Side-chain changes in a minibinder against a Holdemania DUF1307 protein

The target is a DUF1307 domain-containing protein from Holdemania.

Target sequence: MKKIITTVLACFLIAGCSSTPKTENASCSYTQEGLMTATYDLKAENNEITVLSLKMIYDKAMFGNIDFATITEEEKAQMIDAILSQSGISEDMKGVKTTVEIQDTIIATIEMNLKEADPDTLKNLGFDFSNTDMSFDKVVQDMKDQGFDCK

Starting binder: KKKALKDKNSAASIMARMAVYYPGKFFDIIFDKLEVPLGTDLKDKQEKFRKVVKELEEELKKN

The predicted pose of the binder on its target:
Amino acid sequence: MKKIITTVLACFLIAGCSSTPKTENASCSYTQEGLMTATYDLKAENNEITVLSLKMIYDKAMFGNIDFATITEEEKAQMIDAILSQSGISEDMKGVKTTVEIQDTIIATIEMNLKEADPDTLKNLGFDFSNTDMSFDKVVQDMKDQGFDCK
Amino acid sequence: KKKALKDKNSAASIMARMAVYYPGKFFDIIFDKLEVPLGTDLKDKQEKFRKVVKELEEELKKN
Repeated sequence: MKKIITTVLACFLIAGCSSTPKTENASCSYTQEGLMTATYDLKAENNEITVLSLKMIYDKAMFGNIDFATITEEEKAQMIDAILSQSGISEDMKGVKTTVEIQDTIIATIEMNLKEADPDTLKNLGFDFSNTDMSFDKVVQDMKDQGFDCK
Repeated sequence: KKKALKDKNSAASIMARMAVYYPGKFFDIIFDKLEVPLGTDLKDKQEKFRKVVKELEEELKKN
């Protein structure tokens, strides 16, 4: 029993080690004070970007006439559902997920898994990465050159 | 910067444009729907916000 378990574990570990990708992450932000912060979170495997997430945080000042503390959870849920239904991004889009959070401001996130998503779907959303170099190091440097703060 | 200007269809150029487009799109959606659920008059705020988003788009295009 113990001998068999050890043999299976050794085979599993050897296979896992030989197929483990090297992973990298970066976060690239653009902030206009008093307006909004846009942040791209990048995940890569073997220097190829596999997940791209755009997070949008609105400055609370943009909602000066709105007091989110007076909004009930049911009203927040209605607003979130309305935002999502009009976003043009549906749950049927494999590899694409949109979330909205309402706290003291609104936070919207579009997450794209580039390994799972249909390239034509991404193209229709404006993310046409066909014929682009999705190398992690190049994209991060190019985002810095575009004026993003990348860490 | 000059590499990015020559390759406007690069991944980073696409990402930079979408980082302007989607904040504007979601705010237009939010502002219309927020007016209805909250019973608050936000018409002047919506107009001001649309101006701000357009100015942000123009600033990002200068990069």

All structures and outcomes here come from computed predictions of the interface, not from measurements.

The predicted effect of P23L on binding is positive. Pro23, in the binder's first helix, touches target Met36 and Met56 and makes a backbone hydrogen bond to target Tyr58. Leucine keeps all this and adds packing against the target's Ala38 and Tyr58, although a few contacts elsewhere drop away. It probably fills this nonpolar patch better, and it generally suits a helix better than proline. This variant becomes the template, meaning the best design so far, on which the next change is made.

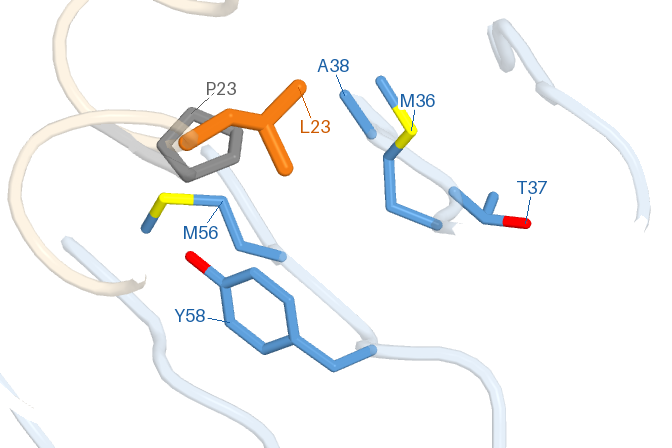
P23L beside target Met36, Ala38, Met56 and Tyr58, with the old side chain gray, the new one orange and target residues blue. Dashes in these pictures mark polar contacts in a single prediction; the text counts only contacts that most of the models share.

The I14L variant, modelled in complex with the target, seems to bind about as well as the template. In the first helix, Ile14 meets target Phe129, and leucine also reaches target Phe127 and Asp128. Meanwhile binder Ser13 loses its hydrogen bond to target Gln146, which may offset the added contact. Ile14 stays.

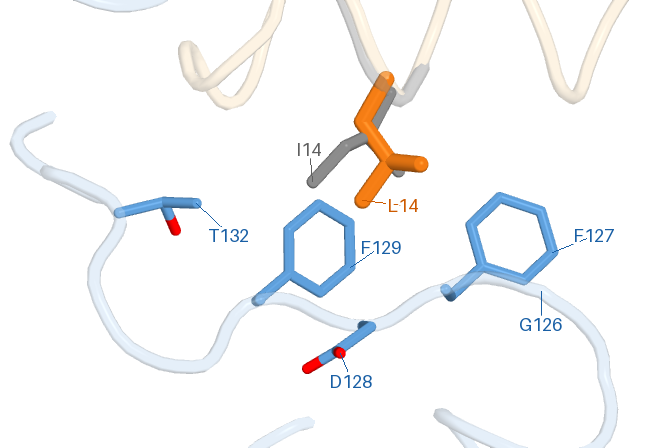
I14L with target Phe127, Asp128 and Phe129.

Our model suggests that L5E has little effect on recognition of the target. Neither leucine nor glutamate at this binder loop position holds a steady contact, which probably explains why the charge matters so little. The template keeps Leu5.

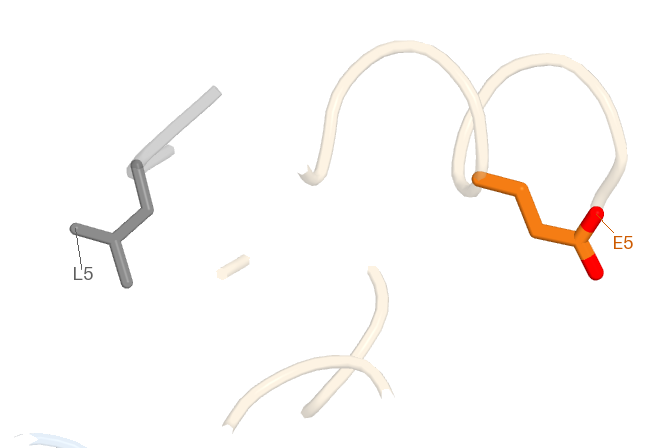
L5E, with the old binder overlaid on the new pose and no target residue near enough to draw.

The K48M variant is predicted to bind much like the template. Lys48, in the binder's second helix, rests against target Leu35, whereas methionine only grazes it. Lysine's hydrocarbon stem seems to serve this contact well enough, and the change is not kept.

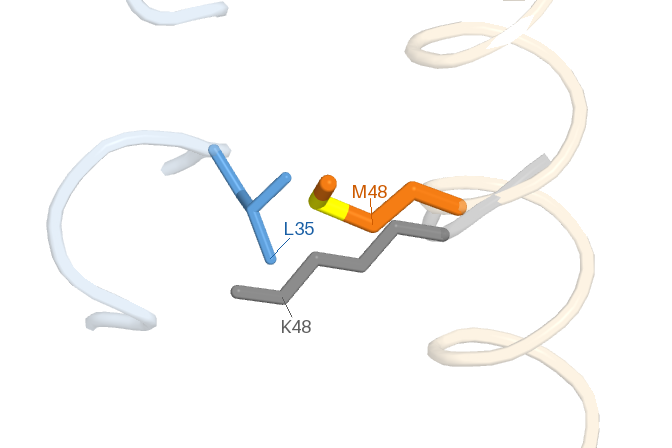
K48M next to target Leu35.

Introduced into the template, K2L produces a large predicted gain in binding. Lys2, in the binder's N-terminal loop, has no lasting contact, but leucine settles against target Tyr30 and Phe148. Its neighbours engage too: binder Lys3 forms a backbone-to-backbone hydrogen bond with target Gln146, and binder Leu5 meets target Asp142 and Asp145, while binder Ser13 gives up its bond to Gln146. The likely explanation is that a nonpolar side chain on these aromatic rings anchors the whole loop. K2L joins P23L in the template.

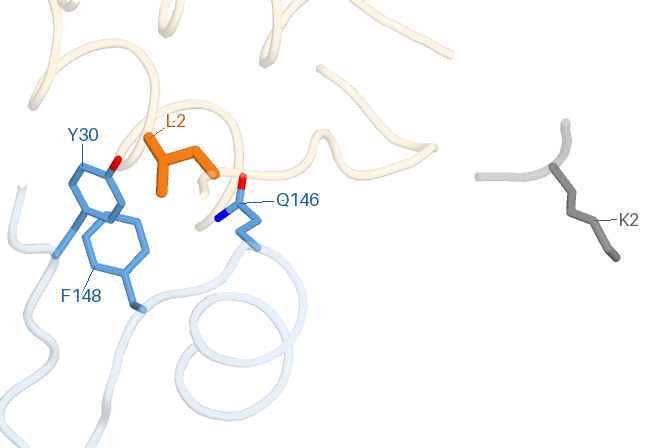
K2L with target Tyr30, Gln146 and Phe148, the old binder overlaid on the new pose.

The computed affinity with M15A roughly equals that of the template. Met15 reaches from the first helix to target Tyr40, Leu52, Phe129, Val139 and Met143, while alanine retains only the packing and backbone hydrogen bond with Tyr40. Other contacts shift in both directions, and they do not readily explain why so much side chain is dispensable. Met15 stays.

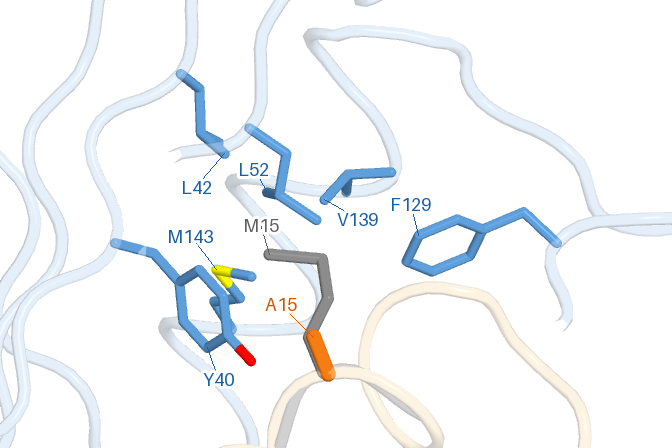
M15A among target Tyr40, Leu52, Phe129, Val139 and Met143.

The predicted effect of F26L on binding is neutral. Phe26, in the first helix, lies among target Met56, Tyr58, Ile83, Ser87, Ala108 and Ile110, and the smaller leucine reaches only Met56 and Ser87. Withdrawing from a largely hydrophobic pocket would usually cost something, so the contacts leave this result unexplained. The template keeps Phe26.

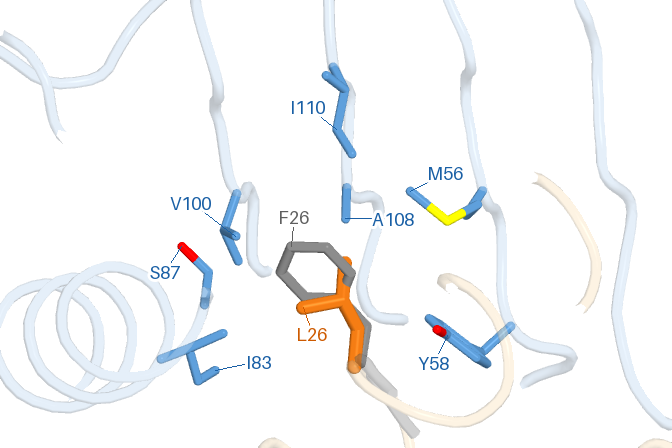
F26L among target Met56, Tyr58, Ile83, Ser87, Ala108 and Ile110.

Modelled with the target, the Y22N variant seems no different as a binder. Tyr22, also in the first helix, touches target Leu54, Met56, Ile110 and Phe127 and hydrogen bonds to the backbone of target Leu125. The short, polar asparagine keeps only Leu54 and Met56. The ring and its hydrogen bond appear to be optional, but with nothing gained, Tyr22 remains.

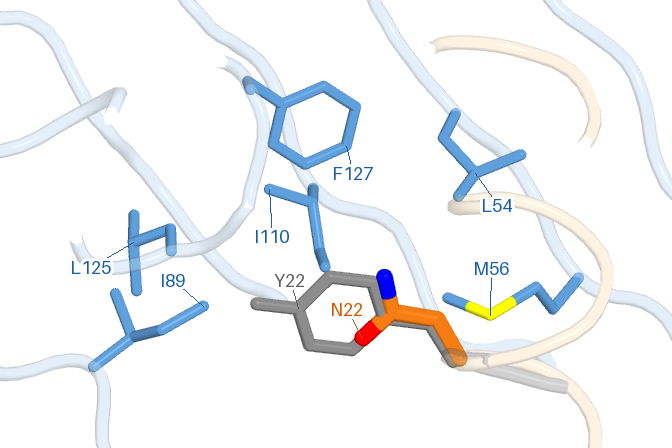
Y22N with target Leu54, Met56, Ile110, Leu125 and Phe127.

Our model suggests that A11Y leaves recognition of the target about the same. Ala11 in the first helix touches only target Phe129, while tyrosine also spreads over target Ile49, Thr132, Asp133, Met134 and Val139. Covering this partly polar surface may bring little benefit, or losses elsewhere, such as binder Phe26 leaving target Ile110, may cancel it. Ala11 stays.

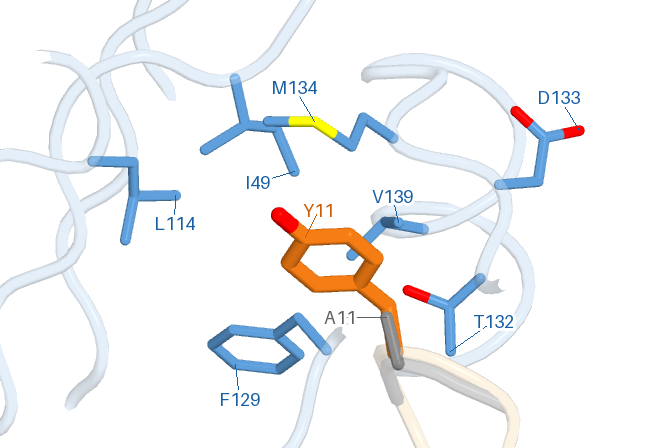
A11Y with target Ile49, Phe129, Thr132, Asp133, Met134 and Val139.

The E35I variant is predicted to be a stronger binder than the template. Glu35 in the first helix makes no stable contact, whereas isoleucine leans on target Phe63. Nearby, binder Phe27 also gains Phe63, and binder Leu34 and Leu38 reach target Ile102 and Ile71, respectively. Replacing a charge with a branched hydrocarbon probably helps this hydrophobic cluster close up. E35I is carried into the template.

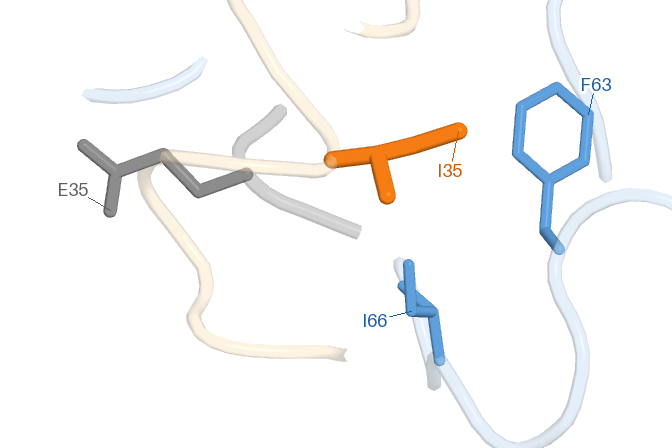
E35I beside target Phe63 and Ile66.

Introduced into the template, L5H produces no net change in predicted binding. Binder Leu5 now lies against target Asp142, Asp145 and Gln146. Histidine adds a hydrogen bond to Asp142 but loses touch with Asp145, apparently an even trade on a polar surface where water competes for such bonds. Leu5 is retained.

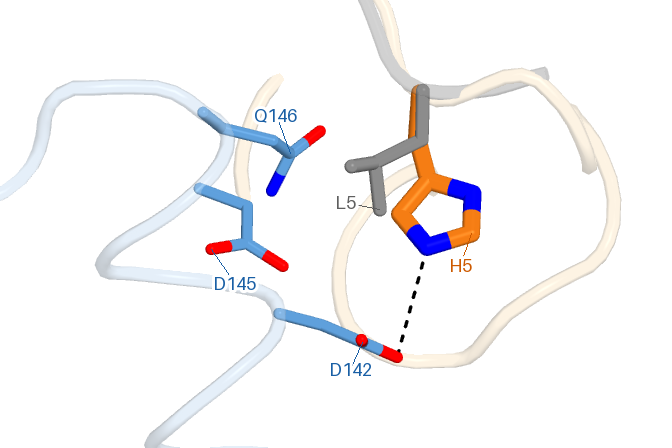
L5H with target Asp142, Asp145 and Gln146.

The expected affinity with L2E trails that of the template. Glutamate loses the hold that Leu2 has on target Tyr30 and Phe148. Binder Lys3 also loses its bond and packing with target Gln146, and binder Leu5 leaves target Asp142. A carboxylate seems poorly suited to the aromatic patch, so the loop loosens. Leu2 stays.

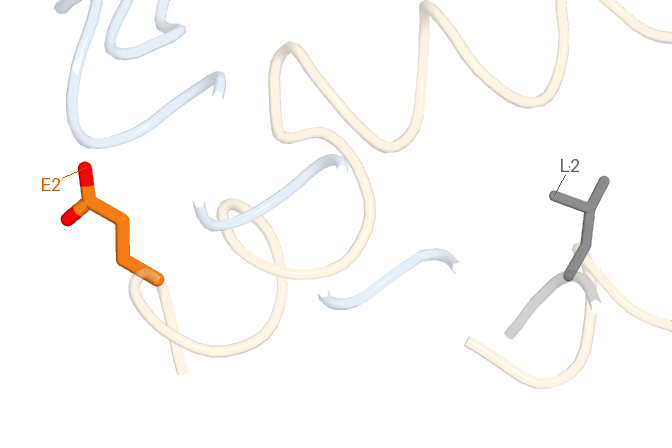
L2E, with the old binder superimposed on the new pose and no target residue close enough to show.

The modelled effect of Y22H on binding is neutral. Histidine preserves the tyrosine's contacts with target Leu54, Met56, Ile110 and Phe127, along with the hydrogen bond to the target's Leu125 backbone. One polar ring can stand in for another, though the asparagine result suggests that this position is simply tolerant. The template keeps Tyr22.

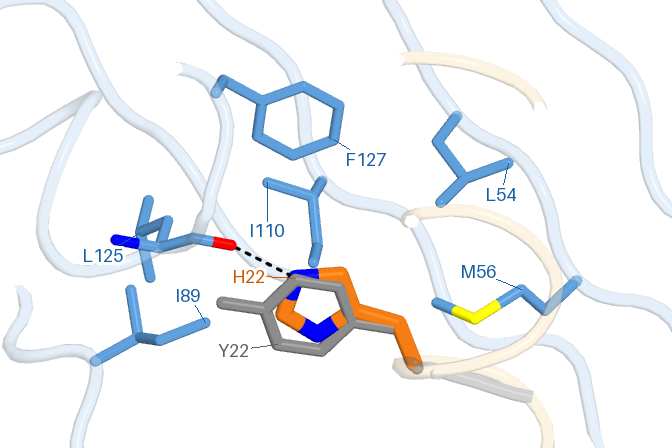
Y22H with target Leu54, Met56, Ile110, Leu125 and Phe127.

The L2K variant, modelled in the complex, is seemingly a weaker binder. Restoring lysine removes the contacts with target Tyr30 and Phe148, and binder Lys3 and Leu5 both let go of target Gln146. Binder Ser13 regains its bond to Gln146, evidently without making up the difference. Since either charge does worse than leucine, nonpolar packing is probably what matters here, and Leu2 remains.

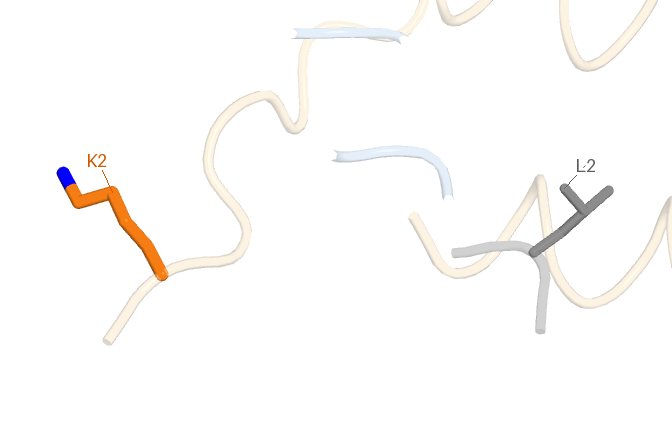
L2K, with the old binder overlaid on the new pose and no target residue within drawing range.

Our model suggests that K3L does not appreciably affect recognition of the target. At this binder loop position, lysine and leucine both touch target Gln146 and make the same backbone-to-backbone hydrogen bond with it. That bond needs no particular side chain, which probably explains the tie. Lys3 stays.

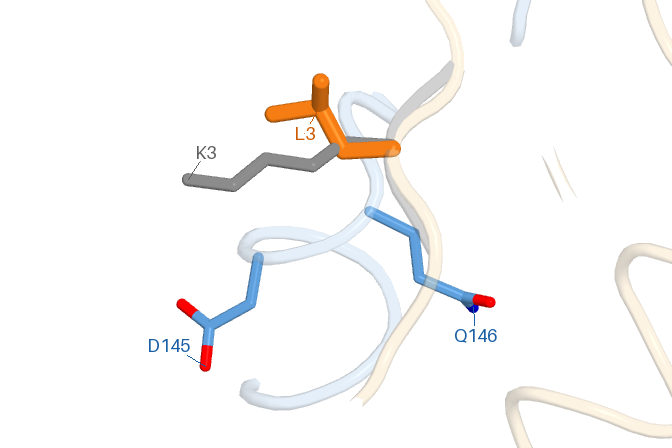
K3L beside target Asp145 and Gln146.

The F26M variant is about level with the template in predicted binding. Methionine keeps the phenylalanine's contacts with target Met56 and Ser87 but loses target Ile83, Thr98, Ala108 and Ile110. As with leucine, the lost packing carries no evident cost, so a smaller hydrophobic residue may be enough. The change is not kept.

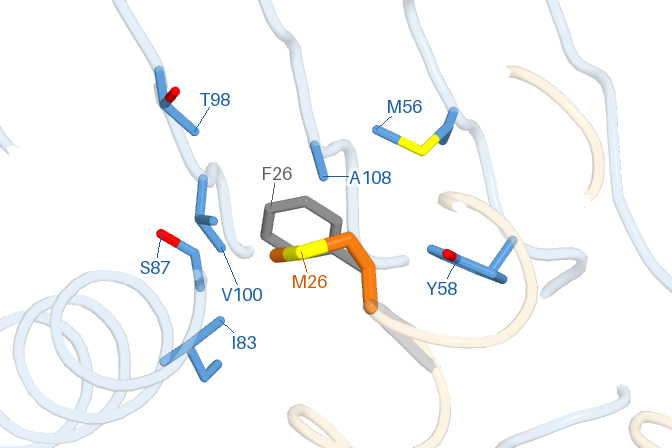
F26M among target Met56, Ile83, Ser87, Thr98 and Ala108.

The best design overall combines K2L, P23L and E35I. It is predicted to bind far better than the starting binder, and its interface is modelled with confidence.

Final binder: KLKALKDKNSAASIMARMAVYYLGKFFDIIFDKLIVPLGTDLKDKQEKFRKVVKELEEELKKN

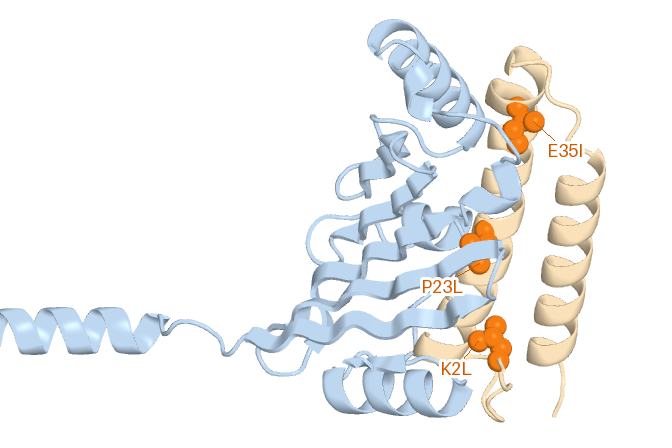
The final complex, with the target pale blue, the binder pale orange and the side chains from K2L, P23L and E35I as orange spheres.

For this target, the predictions favor aliphatic side chains placed against its aromatic and methionine-rich patches. Binder position 2 shows the largest gain, with leucine on target Tyr30 and Phe148 and the adjoining backbone bonded to target Gln146. Position 23 prefers leucine to proline against target Met36, Ala38, Met56 and Tyr58, and position 35 prefers isoleucine to glutamate beside target Phe63.

Binder Met15, Tyr22 and Phe26 make broad contacts, yet each tolerates the smaller replacements tried one at a time. The changes at binder positions 3, 5, 11, 14 and 48 bring no predicted benefit, even where they add contact. What the predictions advise against is a charge of either sign at position 2, proline at 23 and glutamate at 35.